Substitutions in a nanobody against an ABM domain-containing protein

The target is an ABM domain-containing protein from leotiomyceta.

Target sequence: MGYVQRDAEGFVIGLEVPEDEFCVYGTIHAYPEHADALEAVYAQTNQLAKSEPGTLQYCISRDPDDATLFHMFEQYAGRAAFEQHNAQPIIQKLIQDQLFKGVKAVIVKPIPAPASAAR

Starting nanobody, numbered sequentially along the chain: QLQLQESGPGLVKPSETLSLTCTVSGGFFVYGVYAYSWIRQPPGKGLEWIGHITYLETTEYNPSLENRVTISVDTSKNQFSLKLSSVTAADTAVYYCARIRLLPGEPEKLDYRGQGTLVTVSS

Predicted starting complex, target first:
Amino acid sequence: MGYVQRDAEGFVIGLEVPEDEFCVYGTIHAYPEHADALEAVYAQTNQLAKSEPGTLQYCISRDPDDATLFHMFEQYAGRAAFEQHNAQPIIQKLIQDQLFKGVKAVIVKPIPAPASAAR
Amino acid sequence: QLQLQESGPGLVKPSETLSLTCTVSGGFFVYGVYAYSWIRQPPGKGLEWIGHITYLETTEYNPSLENRVTISVDTSKNQFSLKLSSVTAADTAVYYCARIRLLPGEPEKLDYRGQGTLVTVSS
Repeated sequence: MGYVQRDAEGFVIGLEVPEDEFCVYGTIHAYPEHADALEAVYAQTNQLAKSEPGTLQYCISRDPDDATLFHMFEQYAGRAAFEQHNAQPIIQKLIQDQLFKGVKAVIVKPIPAPASAAR
Repeated sequence: QLQLQESGPGLVKPSETLSLTCTVSGGFFVYGVYAYSWIRQPPGKGLEWIGHITYLETTEYNPSLENRVTISVDTSKNQFSLKLSSVTAADTAVYYCARIRLLPGEPEKLDYRGQGTLVTVSS
């Protein structure tokens, strides 16, 4: 199943995602001099995600004790939605501006509803 | 899984242009700034860096080859390519594409390399 390739420090260096619904849980590790700028970008993307088709959940938060650490929870309808989200100019620009040094993440599928949930 | 795969003709005639493509799958441009490099190893010799390109199309080439080399990127296909003009037998080598992670203030690190493809320059 191996969705995530990681370097020796645990940062993601390669990623496969399911074609159907999945979740991303992780952390974004900002450079100290860019952490405030990164927060400003995520304030915008948290808002923009509310209107993205196929982005089912999106919430980026800043750690209250470590100002360089951001927490992410994201949920996508599938690979196409994930790719479309990451293709947006605002996302590409924050990566190209090198606001963070890396991401640590897991890719998981939601636990299915039980067969009796319709009752 | 992240994979880099070289493709192109394995035999090129002298004086013609060597043309290779590297296809990146399974993780392109997601969580970092990367450069994409071409490297070669002639038979019985060490590795030689050819050059690299970013998605902003910023290039850097080995000065010994820069008059003959062009590296380009096609972001819509997640591909980057090498063209090396006016080849001779000295250009016979195994050619590798590679991804290098760019980190401010740190040396470039090779984090993933393709399997390599042999290109022979011969009549």

Every structure and outcome here comes from a model's prediction, and none from an experiment.

Are p.Leu102Val and p.Leu103Phe, in the binder's CDR3 loop, good or bad for binding? Neither, really: predicted binding holds steady, so the starting design remains the current lead. Binder residue 102 hydrogen-bonds to target Gln98 through its backbone, which valine can do as well as leucine. Phe103, like the leucine before it, only grazes target Tyr31, Gln98 and Lys101.

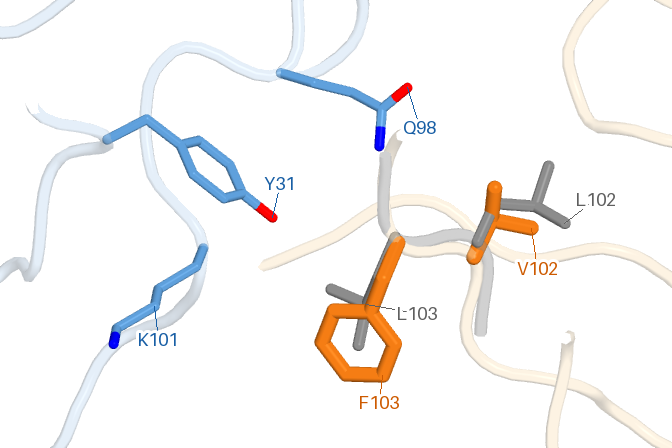
Substitutions p.Leu102Val and p.Leu103Phe beside target Tyr31, Gln98 and Lys101, with old side chains gray, new ones orange and target residues blue. Here and below, any dashes link polar atoms that lie close in one sampled model; the text follows the consensus of the predictions, so the two can differ.

Does p.Pro104Arg, also in CDR3, compromise binding? No, it is predicted to strengthen it, and this variant becomes the current lead. Proline rests against target Tyr31 and Gln98. Arginine keeps both contacts, reaches target His34 and hydrogen-bonds to the backbone of target Asp97 and Gln98, while its own backbone bonds to target Tyr31. Its length and hydrogen-bond donors, which proline lacks, probably explain the gain.

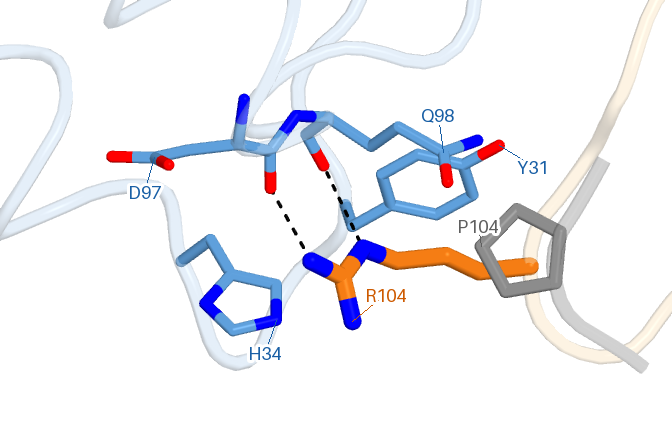
Substitution p.Pro104Arg with target Tyr31, His34, Asp97 and Gln98.

True or false: p.Arg101Trp with p.Tyr112Lys makes a weaker binder? True, predicted binding is far weaker, and both CDR3 substitutions are dropped. In the current lead, binder Arg101 forms a salt bridge with target Asp7, and binder Tyr112 brushes target Gln5. The variant cannot be placed reliably on the target, so its contacts are unknown. Losing the charge pair is a plausible cause, though either substitution could contribute.

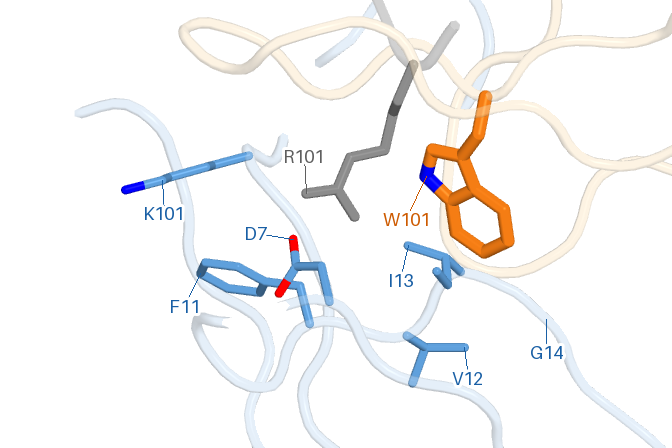
Substitution p.Arg101Trp with target Asp7, Phe11, Ile13 and Lys101.

True or false: p.Tyr34Phe with p.Asp111Gly strengthens binding? False; predicted binding gets weaker, and the current lead stays. In CDR1, binder Phe34 settles against target Ile13, which the tyrosine hardly reached, and binder Arg101 gains contact with target Phe11. In CDR3, however, Gly111 loses the aspartate's contact with target Ile13. Glycine may also loosen the loop, but this trial cannot separate the two substitutions.

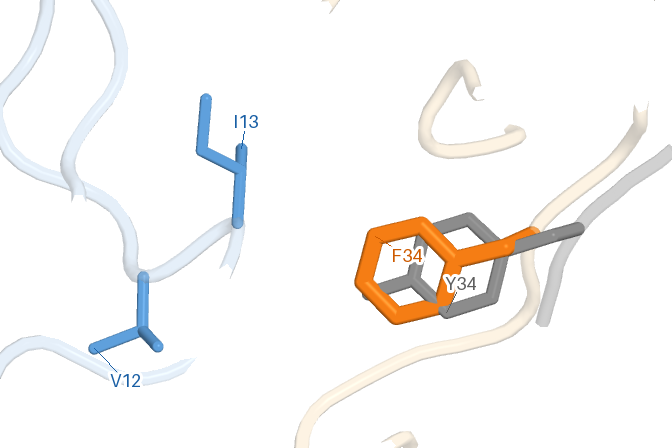
Substitution p.Tyr34Phe with target Val12 and Ile13.

Is it true that p.Gly26Arg and p.Glu108Pro would leave binding unaffected? No, binding is predicted to rise, and both enter the current lead. In CDR1, Arg26 turns a marginal contact with target Glu16 into a salt bridge. Position 108 in CDR3 has no lasting target contact either way, though proline might stiffen the loop. Elsewhere, binder Tyr55 gains a hydrogen bond to target Gln96, while binder Gln1 and Leu2 lose bonds to target Gly2 and Gln5. Neither substitution can claim the gain alone.

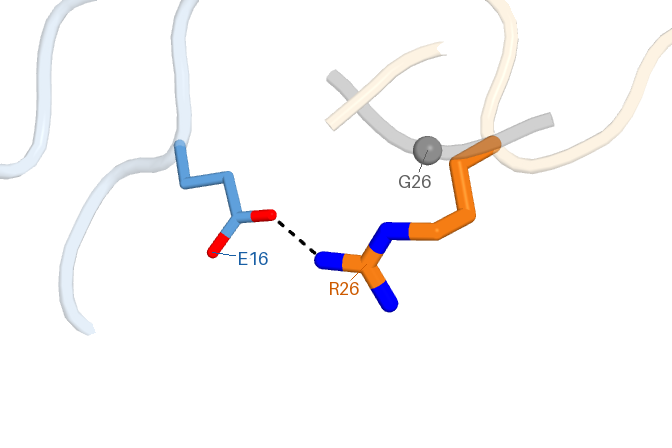
Substitution p.Gly26Arg with target Glu16.

In which direction do p.Phe29Met and p.Tyr112Trp push binding? Downward, in the prediction, so neither is kept. In CDR1, Met29 reaches target Ile13, where phenylalanine had no stable contact. Binder Trp112, though, gives up the tyrosine's hold on that isoleucine and only skims target Gln5. Binder Leu2 regains its bond to target Gln5, but hydrogen bonds to target Glu16 and Gln96 disappear, and the losses may outweigh the gains.

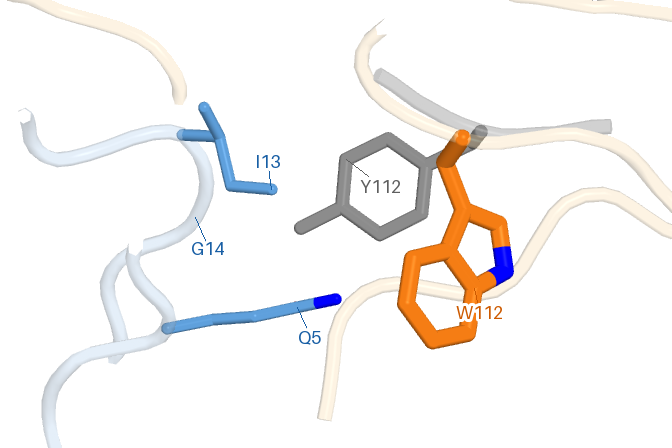
Substitution p.Tyr112Trp with target Gln5, Ile13 and Gly14.

Are p.Val30Pro and p.Tyr31Phe in CDR1 a good move or a bad one? Neither: modelled binding is about the same, and the current lead stands. Binder Pro30 keeps valine's contact with target Asn86 and adds target Leu15 and Phe82. Binder Phe31 still lies against target Val12 and Val103 and also meets Leu15, suggesting the hydroxyl is dispensable. Possibly offsetting this, binder Phe28 loses target Leu15, and binder Arg26 nears the like-charged target Arg79.

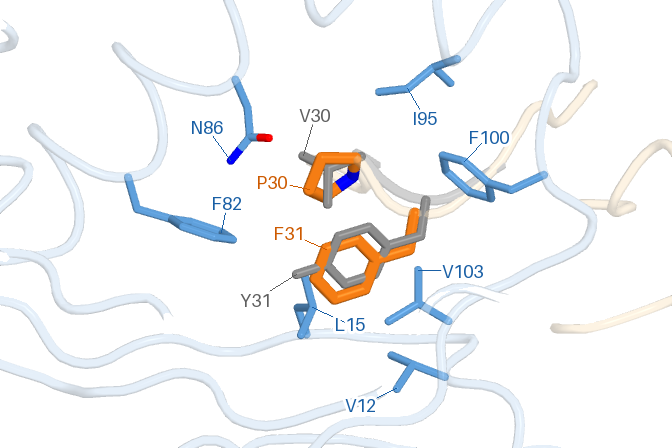
Substitutions p.Val30Pro and p.Tyr31Phe with target Val12, Leu15, Phe82, Asn86 and Val103.

Do p.Leu103Ile and p.Glu106Gln in CDR3 compromise binding? Yes, predicted binding suffers, and they are set aside. Both positions lose a faint contact with target Lys101, and glutamine removes a negative charge near that lysine. Binder Tyr55 also lets go of target Gln96, and binder Lys109 loses its salt bridge to target Glu9. The small local changes do not readily explain these wider losses.

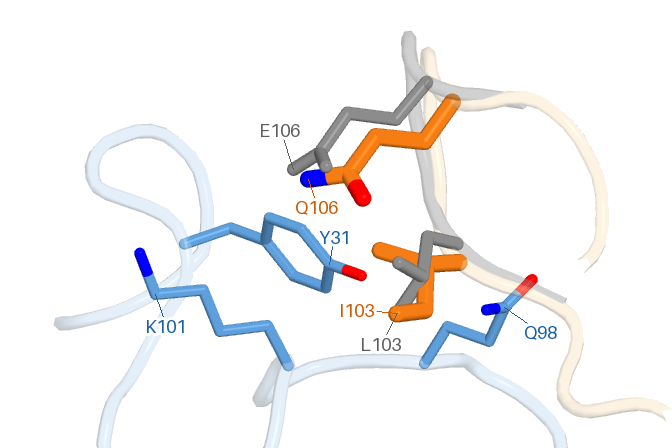
Substitutions p.Leu103Ile and p.Glu106Gln with target Tyr31, Gln98 and Lys101.

True or false: p.Arg26Asn with p.Val33Asn, both in CDR1, weakens the binder? True, it is predicted to bind more weakly, so the current lead remains. Asn26 trades the salt bridge for hydrogen bonds to target Glu16 and the backbone of target Leu15. Binder Val33 nestles against target Ile95, Gln96 and Gln98, whereas Asn33 retains only Gln98. A polar amide may suit that patch poorly, although the binder's Tyr55 contacts and Lys109 salt bridge vanish too.

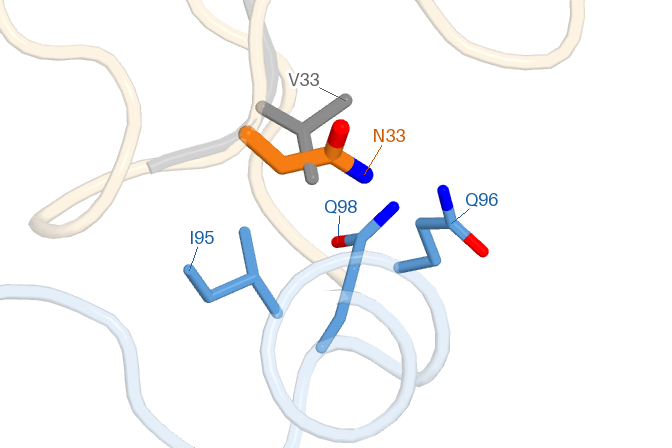
Substitution p.Val33Asn with target Ile95, Gln96 and Gln98.

True or false: p.Tyr34Ala with p.Asp111Ile improves binding? False; computed binding weakens, and neither is carried forward. Binder Ile111 contacts target Ile13 as aspartate did, while Ala34 loses a light touch on target Val12. Nearby, binder Phe29 and Val30 gain contacts, but Phe28 loses target Leu15 and Val33 loses target Gln98. The ring at position 34 may help shape CDR1, though this pair cannot establish that.

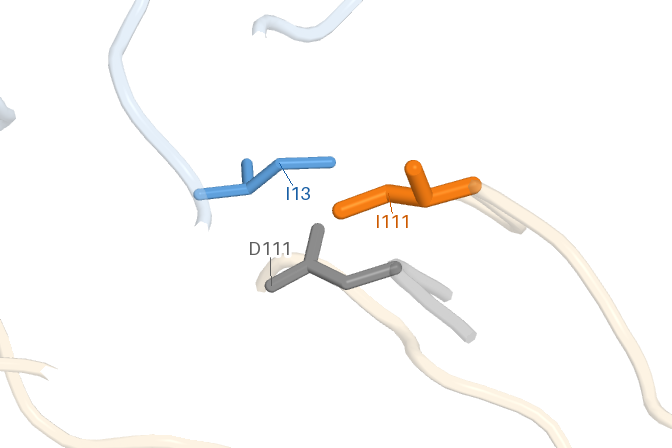
Substitution p.Asp111Ile with target Ile13.

Would p.Tyr31His and p.Arg99Phe leave binding unaffected? No, predicted binding drops sharply, and the current lead is retained. Binder His31 keeps target Val12 and Val103, adding target Phe100 and a backbone bond with target Ile13. In CDR3, Phe99 cannot supply arginine's hydrogen bond to the backbone of that isoleucine and disengages. The salt bridge to target Glu16 goes too. Losing binder Arg99 is a likely factor, but it is not tested alone.

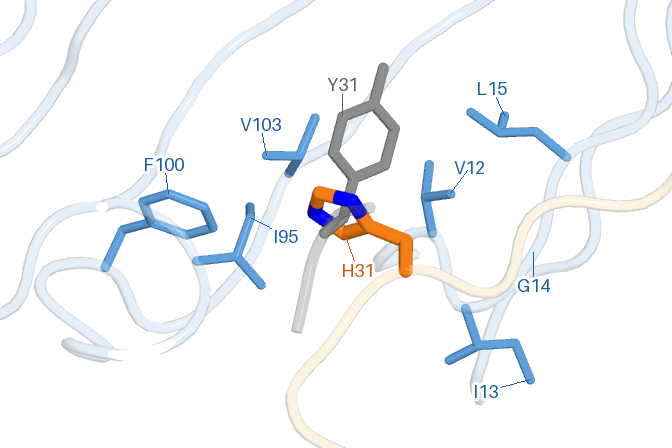
Substitution p.Tyr31His with target Val12, Ile13, Phe100 and Val103.

Which way do p.Val30Tyr and p.Arg101His push binding? Steeply downward, the model predicts, so both are discarded. Binder Tyr30 touches target Asn86 as valine did. Binder His101, shorter than arginine and mostly uncharged, loses the salt bridge to target Asp7 and merely grazes target Lys101. The nanobody shifts on the target, shedding contacts at its own Tyr55 and Asp111. Suspicion again falls on the missing arginine.

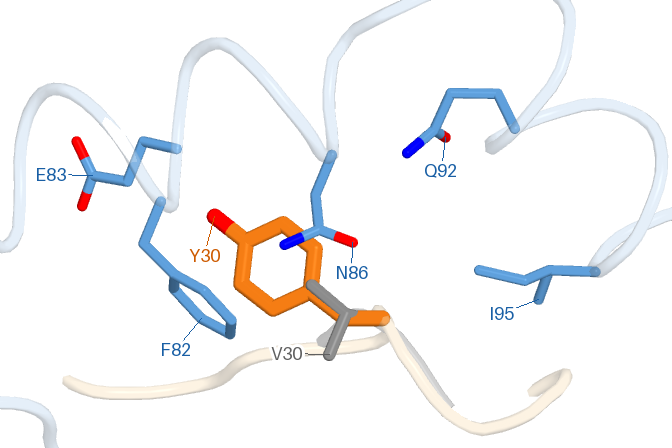
Substitution p.Val30Tyr with target Phe82, Asn86, Gln92 and Ile95.

Are p.Tyr55Asn and p.Leu56Phe in CDR2 good or bad for binding? Good: predicted affinity rises, and both join the current lead. Binder Asn55 gives up tyrosine's hydrogen bond and packing with target Gln96. Phe56, however, lies against Gln92, Ile95 and Gln96 on a target helix that leucine did not engage. Binder Phe29 also gains target Leu15 and Phe82, though Val30 and Val33 lose contacts. The broad ring plausibly suits this helix face, but the credit belongs to the pair.

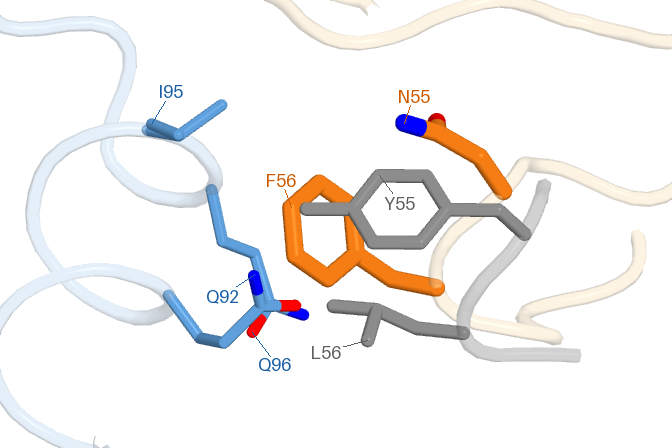
Substitutions p.Tyr55Asn and p.Leu56Phe with target Gln92, Ile95 and Gln96, the old binder laid onto the new pose.

Do p.Arg26Gly and p.Glu60Asn compromise binding? No, predicted binding is intact, though no better, so the current lead is unchanged. Glycine loses the salt bridge to target Glu16, and position 60 in CDR2 has no persistent target contact either way. The backbone bond with target Leu15 passes from binder Phe29 to Phe28, and binder Tyr112 gains a hydrogen bond to target Gln5. The salt bridge appears dispensable here.

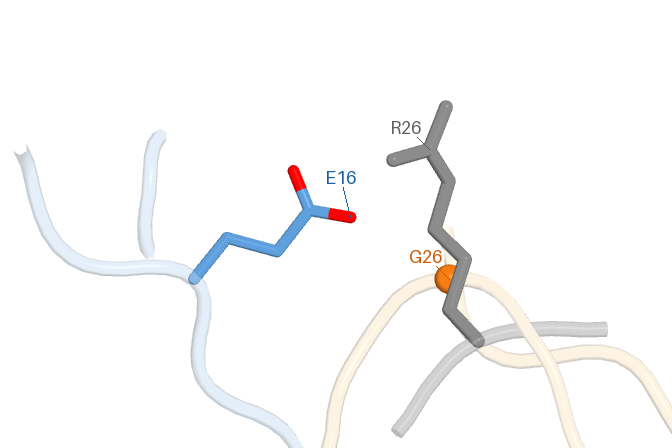
Substitution p.Arg26Gly with target Glu16.

True or false: p.Phe29Tyr with p.Thr58Ser makes a weaker binder? False; predicted binding barely shifts, and the current lead stays. Binder Tyr29 reproduces phenylalanine's backbone bond with target Leu15 and its packing against target Leu15, Phe82 and Asn86. Neither threonine nor serine at position 58 in CDR2 engages the target, so both conservative changes seem easily tolerated.

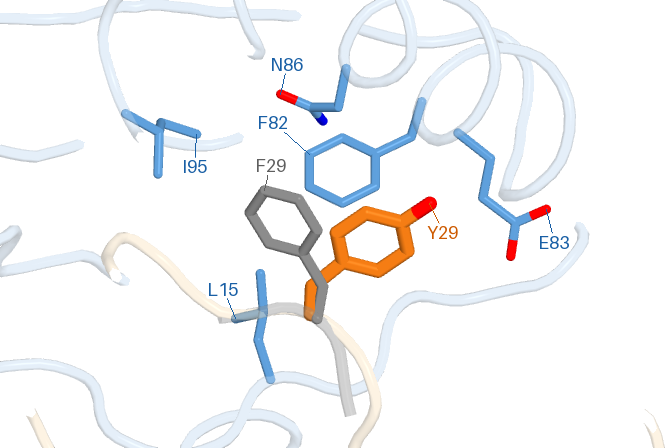
Substitution p.Phe29Tyr with target Leu15, Phe82 and Asn86.

True or false: p.Arg26Gly with p.Tyr34Phe strengthens binding? True, predicted binding improves, and this becomes the current lead. Local contacts do not explain it: Gly26 loses the salt bridge to target Glu16, and Phe34 loses faint contacts with target Val12 and Ile13. Elsewhere, binder Gln1 engages target Gln5 and Glu16, and binder Phe28 takes over the backbone bond with target Leu15. Each substitution appeared earlier in a pair that brought no gain, so context seems to matter.

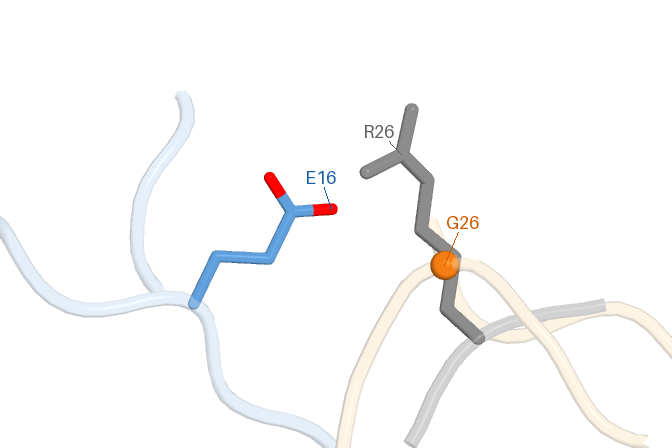
Substitution p.Arg26Gly beside target Glu16.

Is it true that p.Val33Pro and p.Arg101Met would leave binding unaffected? No, binding is predicted to fall a long way, and neither is kept. In the current lead, binder Val33 contacts target Ile95, Gln96 and Gln98, while binder Arg101 pairs with target Asp7 and leans on target Ile13. The variant's placement is too uncertain to read new contacts. Methionine cannot form the salt bridge and proline may distort CDR1, so either could be responsible.

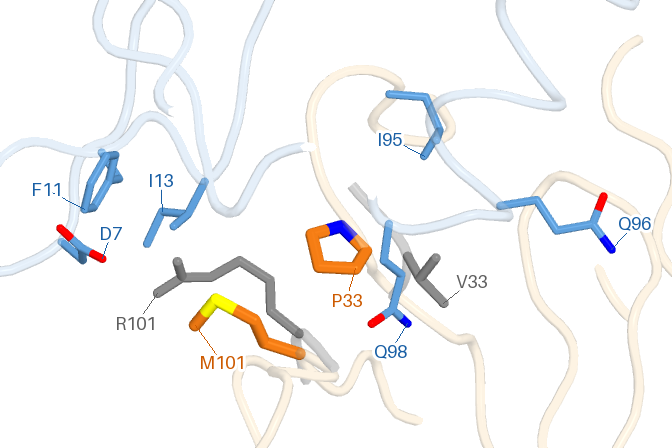
Substitutions p.Val33Pro and p.Arg101Met with target Asp7, Ile13, Ile95, Gln96 and Gln98.

The best design in this ranked series carries p.Tyr34Phe, p.Tyr55Asn, p.Leu56Phe, p.Pro104Arg and p.Glu108Pro, with position 26 back at glycine. It is predicted to bind far better than the start, and its interface is modelled with confidence.

Final sequence: QLQLQESGPGLVKPSETLSLTCTVSGGFFVYGVFAYSWIRQPPGKGLEWIGHITNFETTEYNPSLENRVTISVDTSKNQFSLKLSSVTAADTAVYYCARIRLLRGEPPKLDYRGQGTLVTVSS

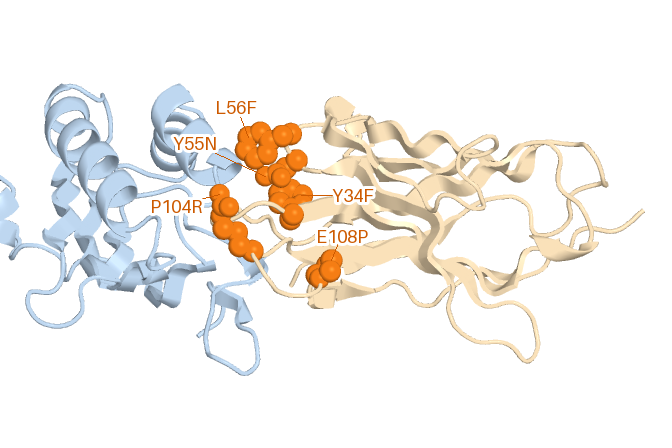
The whole final complex, with the target pale blue, the binder pale orange and side chains that differ from the start as orange spheres.

Against this target, the predictions favor a CDR3 with long, hydrogen-bonding arginines. Binder Arg104, the only substitution tested alone, reaches target Tyr31, His34, Asp97 and Gln98. Binder Arg101 pairs with target Asp7, and binder Arg99 bonds to the backbone of target Ile13. Every variant lacking either of those two fares far worse, although each carries a second substitution. Binder Glu106 and Lys109 add salt bridges to target Lys101 and Glu9.

In CDR1 and CDR2, the predictions favor aromatic and nonpolar side chains. Binder residues 28 to 31 cover target Val12, Ile13, Leu15, Phe82 and Val103, while binder Val33 and Phe56 meet the target helix around Ile95. They give no consistent reward for a salt bridge from binder position 26. With the caution that paired substitutions require, they argue against a polar residue at binder position 33, removing the ring at 34, glycine at 111, replacing Tyr112 and, above all, giving up Arg99 or Arg101.